# Side-chain substitutions in a minibinder against mouse prolactin-8A8

A phenylalanine on one helix of mouse prolactin-8A8 presents its aromatic ring to the binder, in a site that also holds leucines, asparagines and charged side chains. The binder is a helical miniprotein of 68 residues. All structures and effects on binding described here are computed predictions, not laboratory measurements.

Target sequence: IPACMAEKSGCWNPRMETFDSAIRKAETLRTVSKQFYVELYHNQFSSGKFATLTSKLVRRDEIVFRAASHCHSTLTNPPNKGIQYITIEIPEYLKTLINYVGAWISPLFHLVIELSAMKDVPETILSKAKEIEENNRQILRDLRWIITEVYPTSKKKEIFPSWELLSFLKSSSRNSKFLAMFNLSHCLEYDTQFFLFHLRILKCRITGKDC

Starting binder sequence: SYALVILELIEVLLDDDDDDAEDDAFILDFLRELLRRFERSGDDSEENRRIKRIIRRLIERVERRMRQ

In silico complex, binder last:
């Protein structure tokens, strides 16, 4: 029977429910983030700007276009090599994931605000942005709860990297807003997949389940 | 890197034939602050030197555009 916790209780523990809740929210977050990404490319609200940006980036350098999917969240330095996933200390891994999802709190909060203020925003885009923001916030809450319960003596210091294009999103310039949304949607689509991957590894290491 | 991605996106934005002076002033302030941050870091790596060169080139480009 795989180890469930540092404690010597059986495989049942209340923290598995919180991990399962966080994983379900992360799965929803990934799904809706992909739908948001696809919708921005196809809805006439944004599709012209997105097509132009894509075309220009592809012509300049395909490597640079792929790098457009890397975001401010990489500044949290998550494990990125095979052995690192199992050698990083569990409380440090938890703190890294808290900072990773925390890096999205401010960008998503402001995305909802700015989209809500735009007169021509489709409900299909706005509703997805709201669902993304809510799920990200709830995952952060779940992770904070887990670290408090599992490592209660750990000093809670959260350092959320800033998203450099936040000022572009908040700008009165429509072109600047769409540049920011372009980077955000690409980054988010990648980050939500990568985050879900990490969260599953962490659950396996803490609980012994779903490895 | 993340910084290189941001700079590429800004360059794409500048490639548009757009005469909005408020946008140029905003972009210039952003680039100047970004350059100051990299200069303060003390990081001597080749990547950081390349990033600073790109920022300086973009600043010059925006300054030229604002003079027209």
């Amino acid at each position: 029977i795989p180890a469930c916790m540092a404690e010597k209780s059986g495989c049942w523990n209340p923290r598995m429910e919180t991990f399962d809740s966080a994983i379900r929210k992360a799965e929803t977050l990934r799904t809706v983030s992909k739908q948001f990404y696809v919708e921005l490319y196809h809805n006439q609200f944004s599709s012209g700007k997105f097509a132009t940006l894509t075309s220009k980036l592809v012509r300049r350098d395909e490597i640079v276009f792929r790098a457009a999917s890397h975001c401010h969240s990489t500044l949290t330095n998550p494990p990125n090599k095979g052995i690192q996933y199992i050698t990083i200390e569990i409380p440090e891994y938890l703190k890294t994931l808290i900072n990773y999802v925390g890096a999205w709190i401010s960008p998503l909060f402001h995305l909802v605000i700015e989209l809500s203020a735009m007169k021509d925003v489709p409900e299909t885009i706005l509703s997805k942005a709201k669902e993304i923001e809510e799920n990200n916030r709830q995952i952060l809450r779940d992770l904070r709860w887990i670290i408090t319960e599992v490592y209660p003596t750990s000093k809670k210091k959260e350092i959320f990297p800033s998203w450099e294009l936040l000022s572009f999103l908040k700008s009165s310039s429509r072109n600047s807003k769409f540049l920011a949304m372009f980077n955000l949607s690409h980054c988010l689509e990648y980050d939500t997949q990568f985050f879900l991957f990490h969260l599953r590894i962490l659950k396996c290491r803490i609980t012994g389940k779903d490895c | 890197s993340y910084a290189l991605v941001i700079l590429e996106l800004i360059e794409v934005l500048l490639d548009d034939d757009d005469d909005d002076a408020e946008d140029d002033a905003f972009i210039l302030d952003f680039l100047r602050e970004l350059l100051r941050r990299f200069e303060r870091s003390g990081d001597d790596s080749e990547e950081n030197r390349r990033i600073k060169r790109i920022i300086r080139r973009l600043i010059e480009r925006v300054e030229r555009r604002m003079r027209q």

At the start, binder helix 1 runs across target Leu57, Ala67 and Leu179, and its acidic side chains pair with target Arg60. A loop leads to helix 2, which meets the target's phenylalanine, Phe168, and its Glu164. Each mutant is made from, and compared with, the best design so far, called the template.

## p.Leu9Val

The computed verdict on p.Leu9Val is detrimental, and the template stands. Binder Leu9, in helix 1, rests against target Leu57, Leu179, Phe182 and Asn183. The mutant cannot be placed reliably on the target, so its contacts are unknown. Valine is shorter and less favorable in a helix, and probably fills this largely nonpolar patch less well.

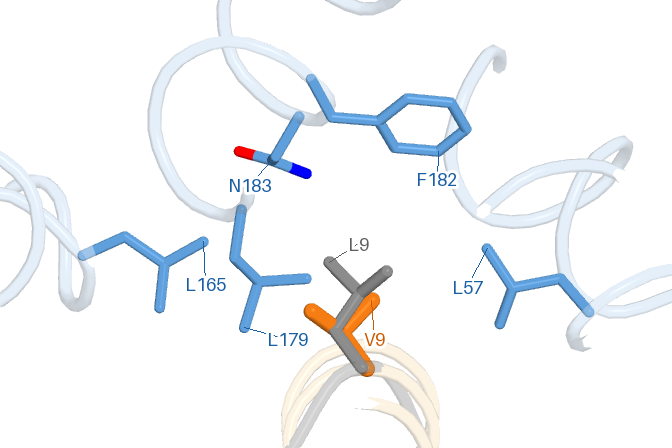
Close-up of p.Leu9Val, with the old side chain gray, the new one orange, and target Leu57, Leu165, Leu179, Phe182 and Asn183 blue. Dashes in these pictures mark polar contacts in a single prediction; the text counts only contacts that most of the models share.

## p.Tyr2Phe

With p.Tyr2Phe, affinity is expected to decrease, so tyrosine stays. Binder Tyr2, at the start of helix 1, lies against target Cys71, His72 and Glu164 and hydrogen-bonds to the Glu164 backbone. Phenylalanine keeps the ring but lacks the hydroxyl. No dependable bound arrangement emerges for the mutant, which leaves the cause open.

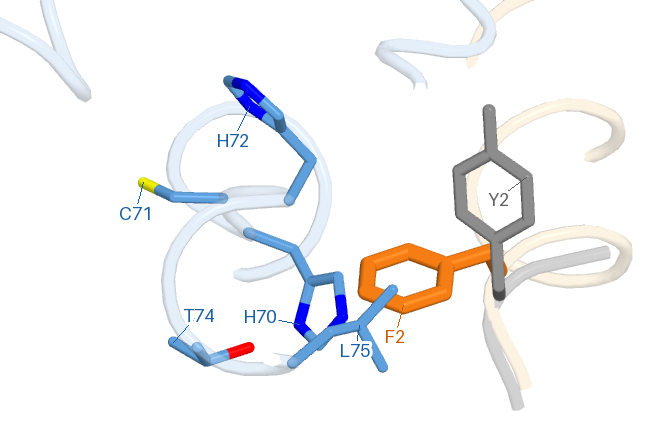
The p.Tyr2Phe site, with the old binder laid onto the new pose, near target His70, Cys71, His72, Thr74 and Leu75.

## p.Asp16Glu

Our model suggests that p.Asp16Glu has little effect on recognition of the target, and the template is unchanged. Binder Asp16, in the loop, only grazes target Lys56. The longer glutamate brushes target Thr52 as well, and binder Asp15 gains a backbone hydrogen bond to Lys56. Neither acid engages this surface closely, which may explain their equivalence.

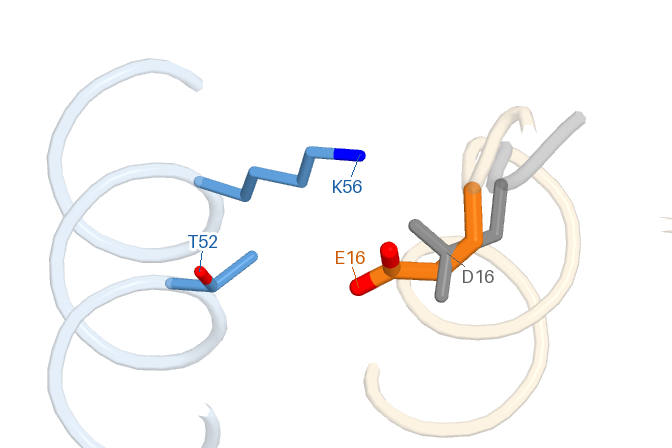
Close-up of p.Asp16Glu beside target Thr52 and Lys56.

## p.Leu9Phe + p.Glu11Asp

If tested, p.Leu9Phe + p.Glu11Asp is predicted to come out about level with the template, so the pair is not adopted. Binder Phe9 keeps the leucine's partners and adds target Ala67. Further along helix 1, Asp11 retains the salt bridge to target Arg60 but loses the packing that glutamate supplies. Binder Tyr2 also loses its hydrogen bond, and binder Glu8 comes near the like-charged target Asp61. Gains and losses may cancel, but this mutant cannot separate them.

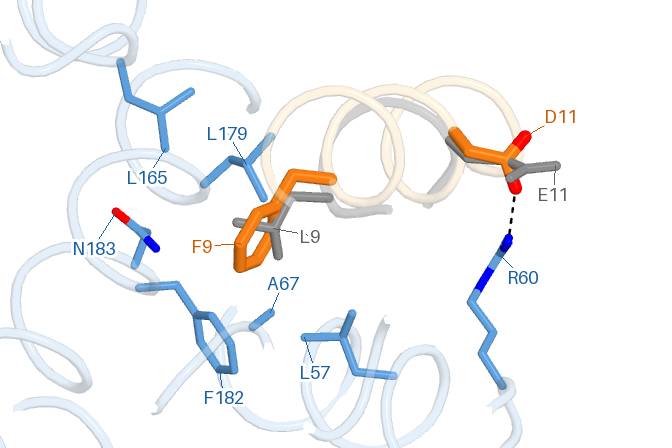
Close-up of p.Leu9Phe + p.Glu11Asp among target residues including Leu57, Arg60, Ala67 and Leu179.

## p.Phe26Ala

The sequence containing p.Phe26Ala is predicted to bind far more loosely and is set aside. Binder Phe26, in helix 2, sits against target Ser167 and Phe168, the latter also contacted by binder Ile10 and Phe30. The alanine mutant has no trustworthy placement. Cutting the ring back to a methyl group probably opens a gap in this hydrophobic cluster.

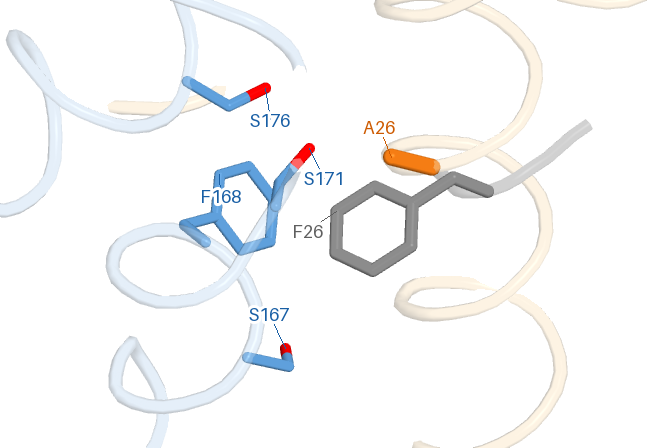
Close-up of p.Phe26Ala with target Ser167, Phe168, Ser171 and Ser176.

## p.Asp16Trp

The prediction for p.Asp16Trp is beneficial, and this mutant becomes the template. Where aspartate hardly reaches the target, binder Trp16 spreads over target Lys49, Thr52, Leu53, Lys56 and Asn175. Binder Asp15 gains a backbone hydrogen bond to Lys56, while binder Leu9 loses target Phe182.

The same hydrogen bond appears with Glu16 without benefit, so the indole's packing is the likelier cause. Lysines carry long hydrocarbon stems beneath their charges, and together with a leucine these can offer a good surface for a broad ring.

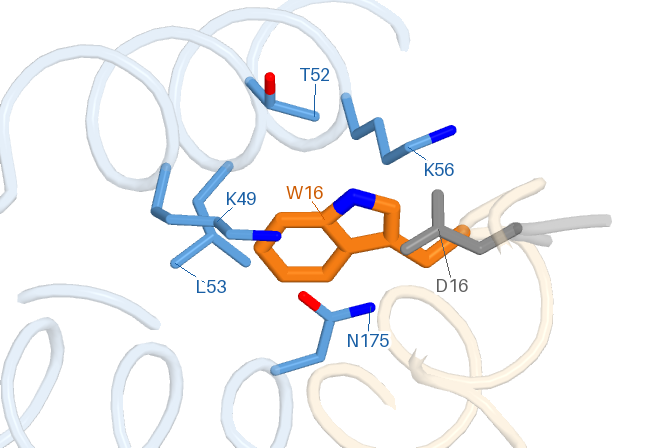
Close-up of p.Asp16Trp with target Lys49, Thr52, Leu53, Lys56 and Asn175.

## p.Val5Trp

With p.Val5Trp, predicted affinity probably decreases, though the result is uncertain, and valine is retained. Binder Val5, in helix 1, touches target Ala67. Tryptophan also reaches target Glu62 and His70, hydrogen-bonding to the latter. However, binder Tyr2 loses its hydrogen bond, binder Leu9 loses target Asn183, and binder Glu8 leaves target Val64 and lies near the like-charged Glu62. The bulky ring may win its own contacts at its neighbors' expense.

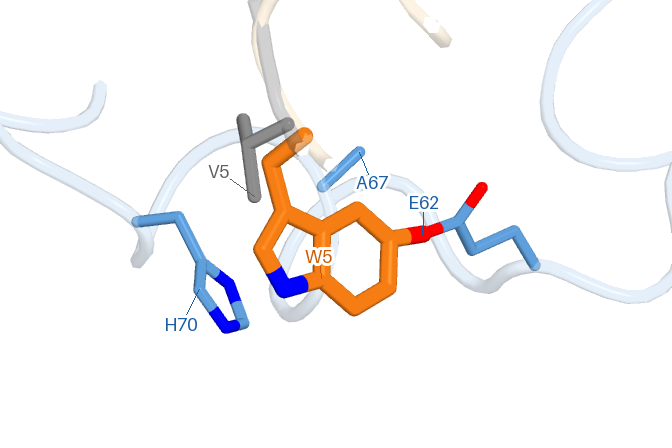
Close-up of p.Val5Trp with target Glu62, Ala67 and His70.

## p.Tyr2Phe

Our model suggests that p.Tyr2Phe hinders recognition on the Trp16 template, so tyrosine stays. Binder Phe2 touches target His70 and Glu164 but gives up Cys71, His72 and the backbone hydrogen bond. Binder Ile6, Leu9 and Glu11 lose packing with target Leu165, Asn183 and Arg60, respectively. The cost may therefore lie in how helix 1 is seated overall.

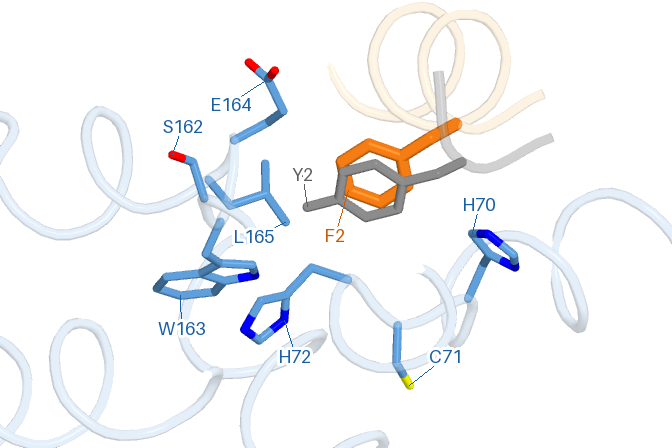
Close-up of p.Tyr2Phe with target His70 to His72 and Ser162 to Leu165.

## p.Tyr2Ile

If tested, p.Tyr2Ile is expected to finish roughly level with the template, which is retained. Binder Ile2 only skims target His70 and Glu164, lacking the tyrosine's close packing and hydrogen bond. Binder Leu9 exchanges target Leu57 and Asn183 for Ala68 and Leu165. The hydrogen bond thus appears dispensable, and the contacts do not explain why isoleucine is tolerated here when phenylalanine is not.

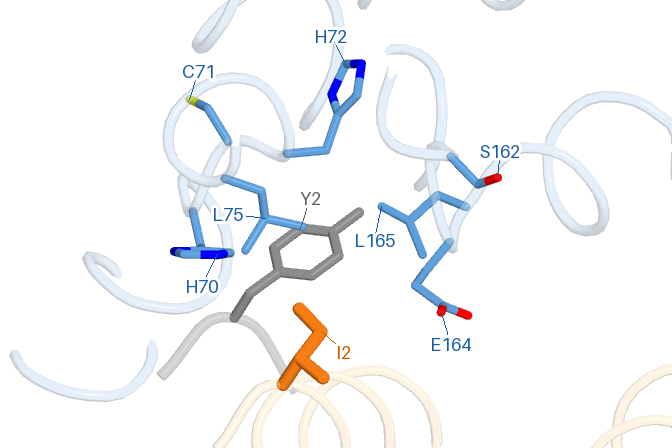
Close-up of p.Tyr2Ile among target residues including His70, Cys71, His72 and Glu164.

## p.Glu8Phe + p.Glu11Asp

The sequence containing p.Glu8Phe + p.Glu11Asp is modelled as binding more tightly, and both substitutions enter the template. In helix 1, binder Phe8 gives up the glutamate's salt bridge to target Arg60 and keeps contact with target Val64. Binder Asp11 still pairs with Arg60, though it no longer packs against it. A nonpolar ring may suit the valine better while other acids satisfy the arginine, but neither substitution is isolated, so the credit belongs to the pair.

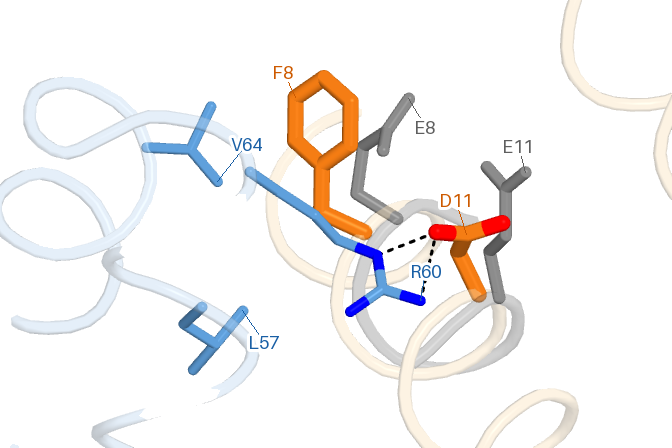
Close-up of p.Glu8Phe + p.Glu11Asp with target Leu57, Arg60 and Val64.

## p.Leu13Gly

The computed verdict on p.Leu13Gly is strongly detrimental, and leucine stays. Binder Leu13, late in helix 1, nestles against target Phe168, Asn175 and Leu179. Glycine makes only glancing contact with target Leu53 and Leu179, and binder Tyr2 and Leu9 change partners. Removing the side chain probably leaves a cavity, and glycine's flexibility may also destabilize the helix.

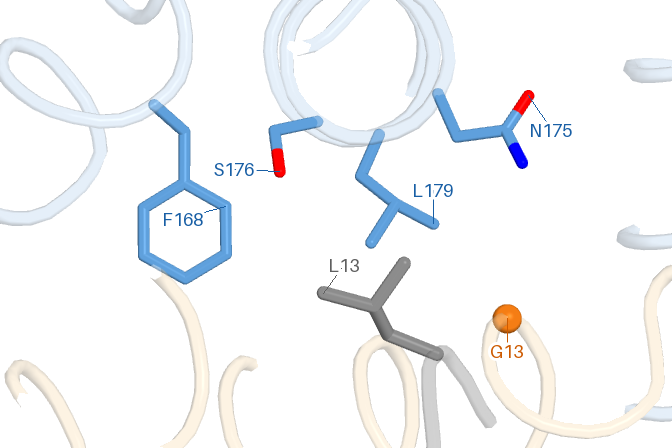
Close-up of p.Leu13Gly with target Phe168, Asn175, Ser176 and Leu179.

## p.Tyr2Phe + p.Trp16Glu

With p.Tyr2Phe + p.Trp16Glu, affinity is expected to fall sharply, and the template stands. Binder Phe2 loses the hydrogen bond but adds target His70 and Trp163 to its neighbors. Binder Glu16 replaces the tryptophan's broad packing with salt bridges to target Lys49 and Lys56. Exposed ion pairs may be a poor exchange for buried surface, consistent with the earlier mutants at position 16, although either substitution could contribute to the loss.

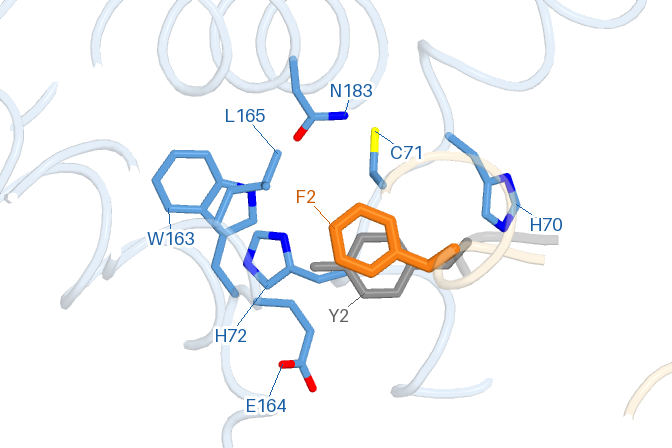
Close-up of the p.Tyr2Phe site among target residues including His70, His72, Trp163 and Glu164.

## p.Phe8Glu + p.Leu13Phe

Our model suggests that p.Phe8Glu + p.Leu13Phe leaves recognition about the same, and neither is carried forward. Binder Glu8 regains its salt bridge to target Arg60 and touches Ile63 instead of Val64, while binder Asp15 loses its own bridge to that arginine. Binder Phe13 keeps the leucine's partners and adds target Ser176. Position 13 seems to have room for a ring, though opposing effects could be hidden within the pair.

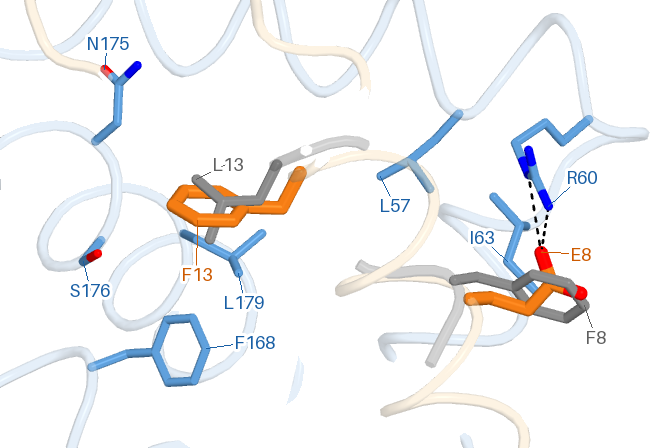
Close-up of p.Phe8Glu + p.Leu13Phe among target residues including Arg60, Ile63, Phe168 and Ser176.

## p.Leu9Phe

If tested, p.Leu9Phe is predicted to come out ahead of the template, which it now replaces. Binder Phe9 keeps target Leu57, Leu179 and Asn183 and extends to Ala68 and Leu165. Binder Asp11 gains a backbone hydrogen bond to target Arg60, and binder Asp20 in the loop gains contacts with target Lys49 and Asn175.

Fuller occupation of the nonpolar patch is a plausible cause and fits the loss seen with valine. Context evidently matters, because Phe9 with Asp11 gives no predicted gain before Phe8 and Trp16 are present.

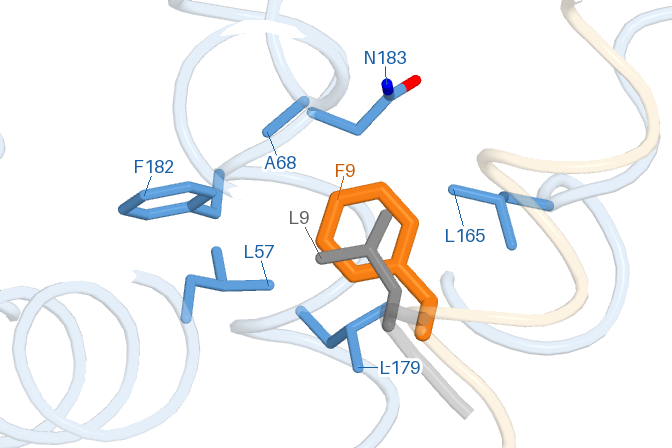
Close-up of p.Leu9Phe with target Leu57, Ala68, Leu165, Leu179, Phe182 and Asn183.

## p.Tyr2Phe

On the Phe9 template, the sequence containing p.Tyr2Phe is predicted to bind about as tightly as before, so tyrosine remains. Binder Phe2 loses the hydrogen bond and target Leu75, keeps Cys71, His72 and Glu164, and adds His70, Trp163 and Leu165. Wider packing may offset the losses here. The cost of this substitution appears to depend on the rest of the interface.

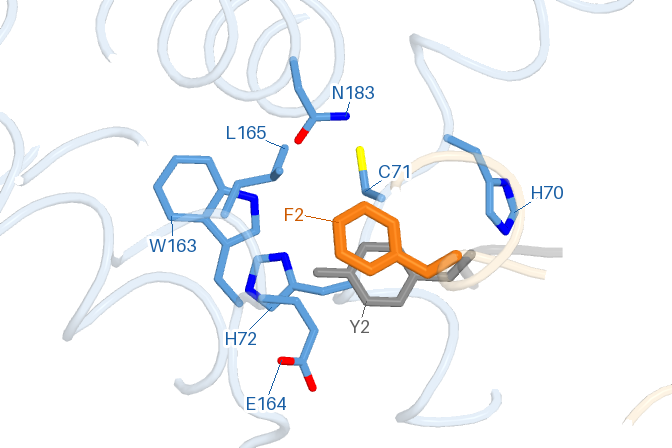
Close-up of p.Tyr2Phe with target His70 to His72, Trp163 to Leu165, and Asn183.

## p.Arg37Lys

The prediction for p.Arg37Lys is detrimental, and arginine is kept. At this position in binder helix 2, either residue forms a salt bridge with target Glu164. Elsewhere, binder Ile6 loses target Leu165 and binder Asp11 loses its backbone hydrogen bond, while binder Glu22 gains hydrogen bonds. Arginine's flat guanidinium group may hold a carboxylate better, but the contacts give no clear explanation.

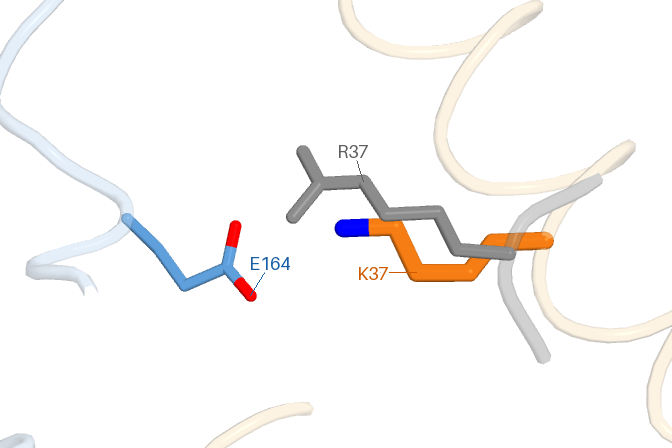
Close-up of p.Arg37Lys with target Glu164.

## p.Ile6Lys

With p.Ile6Lys, affinity is expected to drop steeply, and the template is unchanged. Binder Ile6, in helix 1, lies against target Glu164 and Leu165, whereas lysine touches only Glu164 and forms no salt bridge. Binder Tyr2 loses its packing with target Cys71, His72 and Glu164, and binder Phe8 takes on new partners. A charge in this partly nonpolar spot probably displaces the start of the helix.

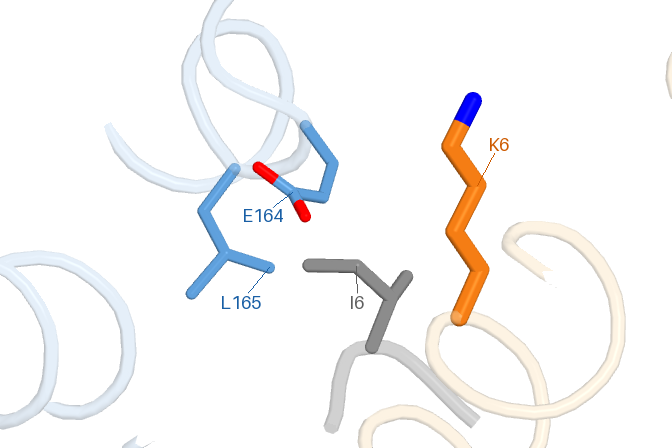
Close-up of p.Ile6Lys with target Glu164 and Leu165.

## p.Glu8Phe + p.Leu9Phe + p.Glu11Asp + p.Asp16Trp

The best design overall carries these four substitutions. It is predicted to bind far better than the starting binder, and its interface is modelled with confidence.

Final binder sequence: SYALVILFFIDVLLDWDDDDAEDDAFILDFLRELLRRFERSGDDSEENRRIKRIIRRLIERVERRMRQ

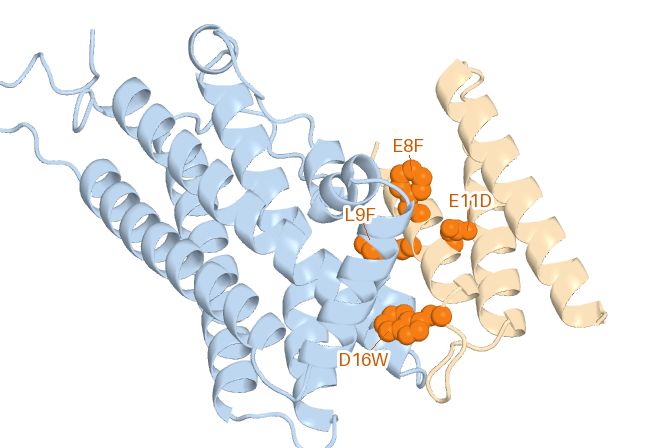
The whole final complex, with the target pale blue, the binder pale orange, and side chains that differ from the start as orange spheres.

## What the target wants from a binder

The predictions favor a well-filled hydrophobic face on binder helix 1. It comprises Ile6 against target Leu165, Phe9 among target Leu57, Leu165 and Leu179, and a large nonpolar residue at position 13 against target Phe168 and Leu179. They also favor binder Phe26 on target Phe168, and tryptophan over an acid at loop position 16, despite the target lysines nearby.

Around this core, the predictions prefer arginine to lysine at binder position 37, opposite target Glu164. Binder Phe8 and Asp11 are favored as a pair, facing target Val64 and Arg60. Tyrosine is the most dependable choice at binder position 2, although isoleucine and phenylalanine each match it on one template.

The predictions disfavor small side chains at binder positions 9, 13 and 26, lysine at position 6 and, less certainly, tryptophan at position 5.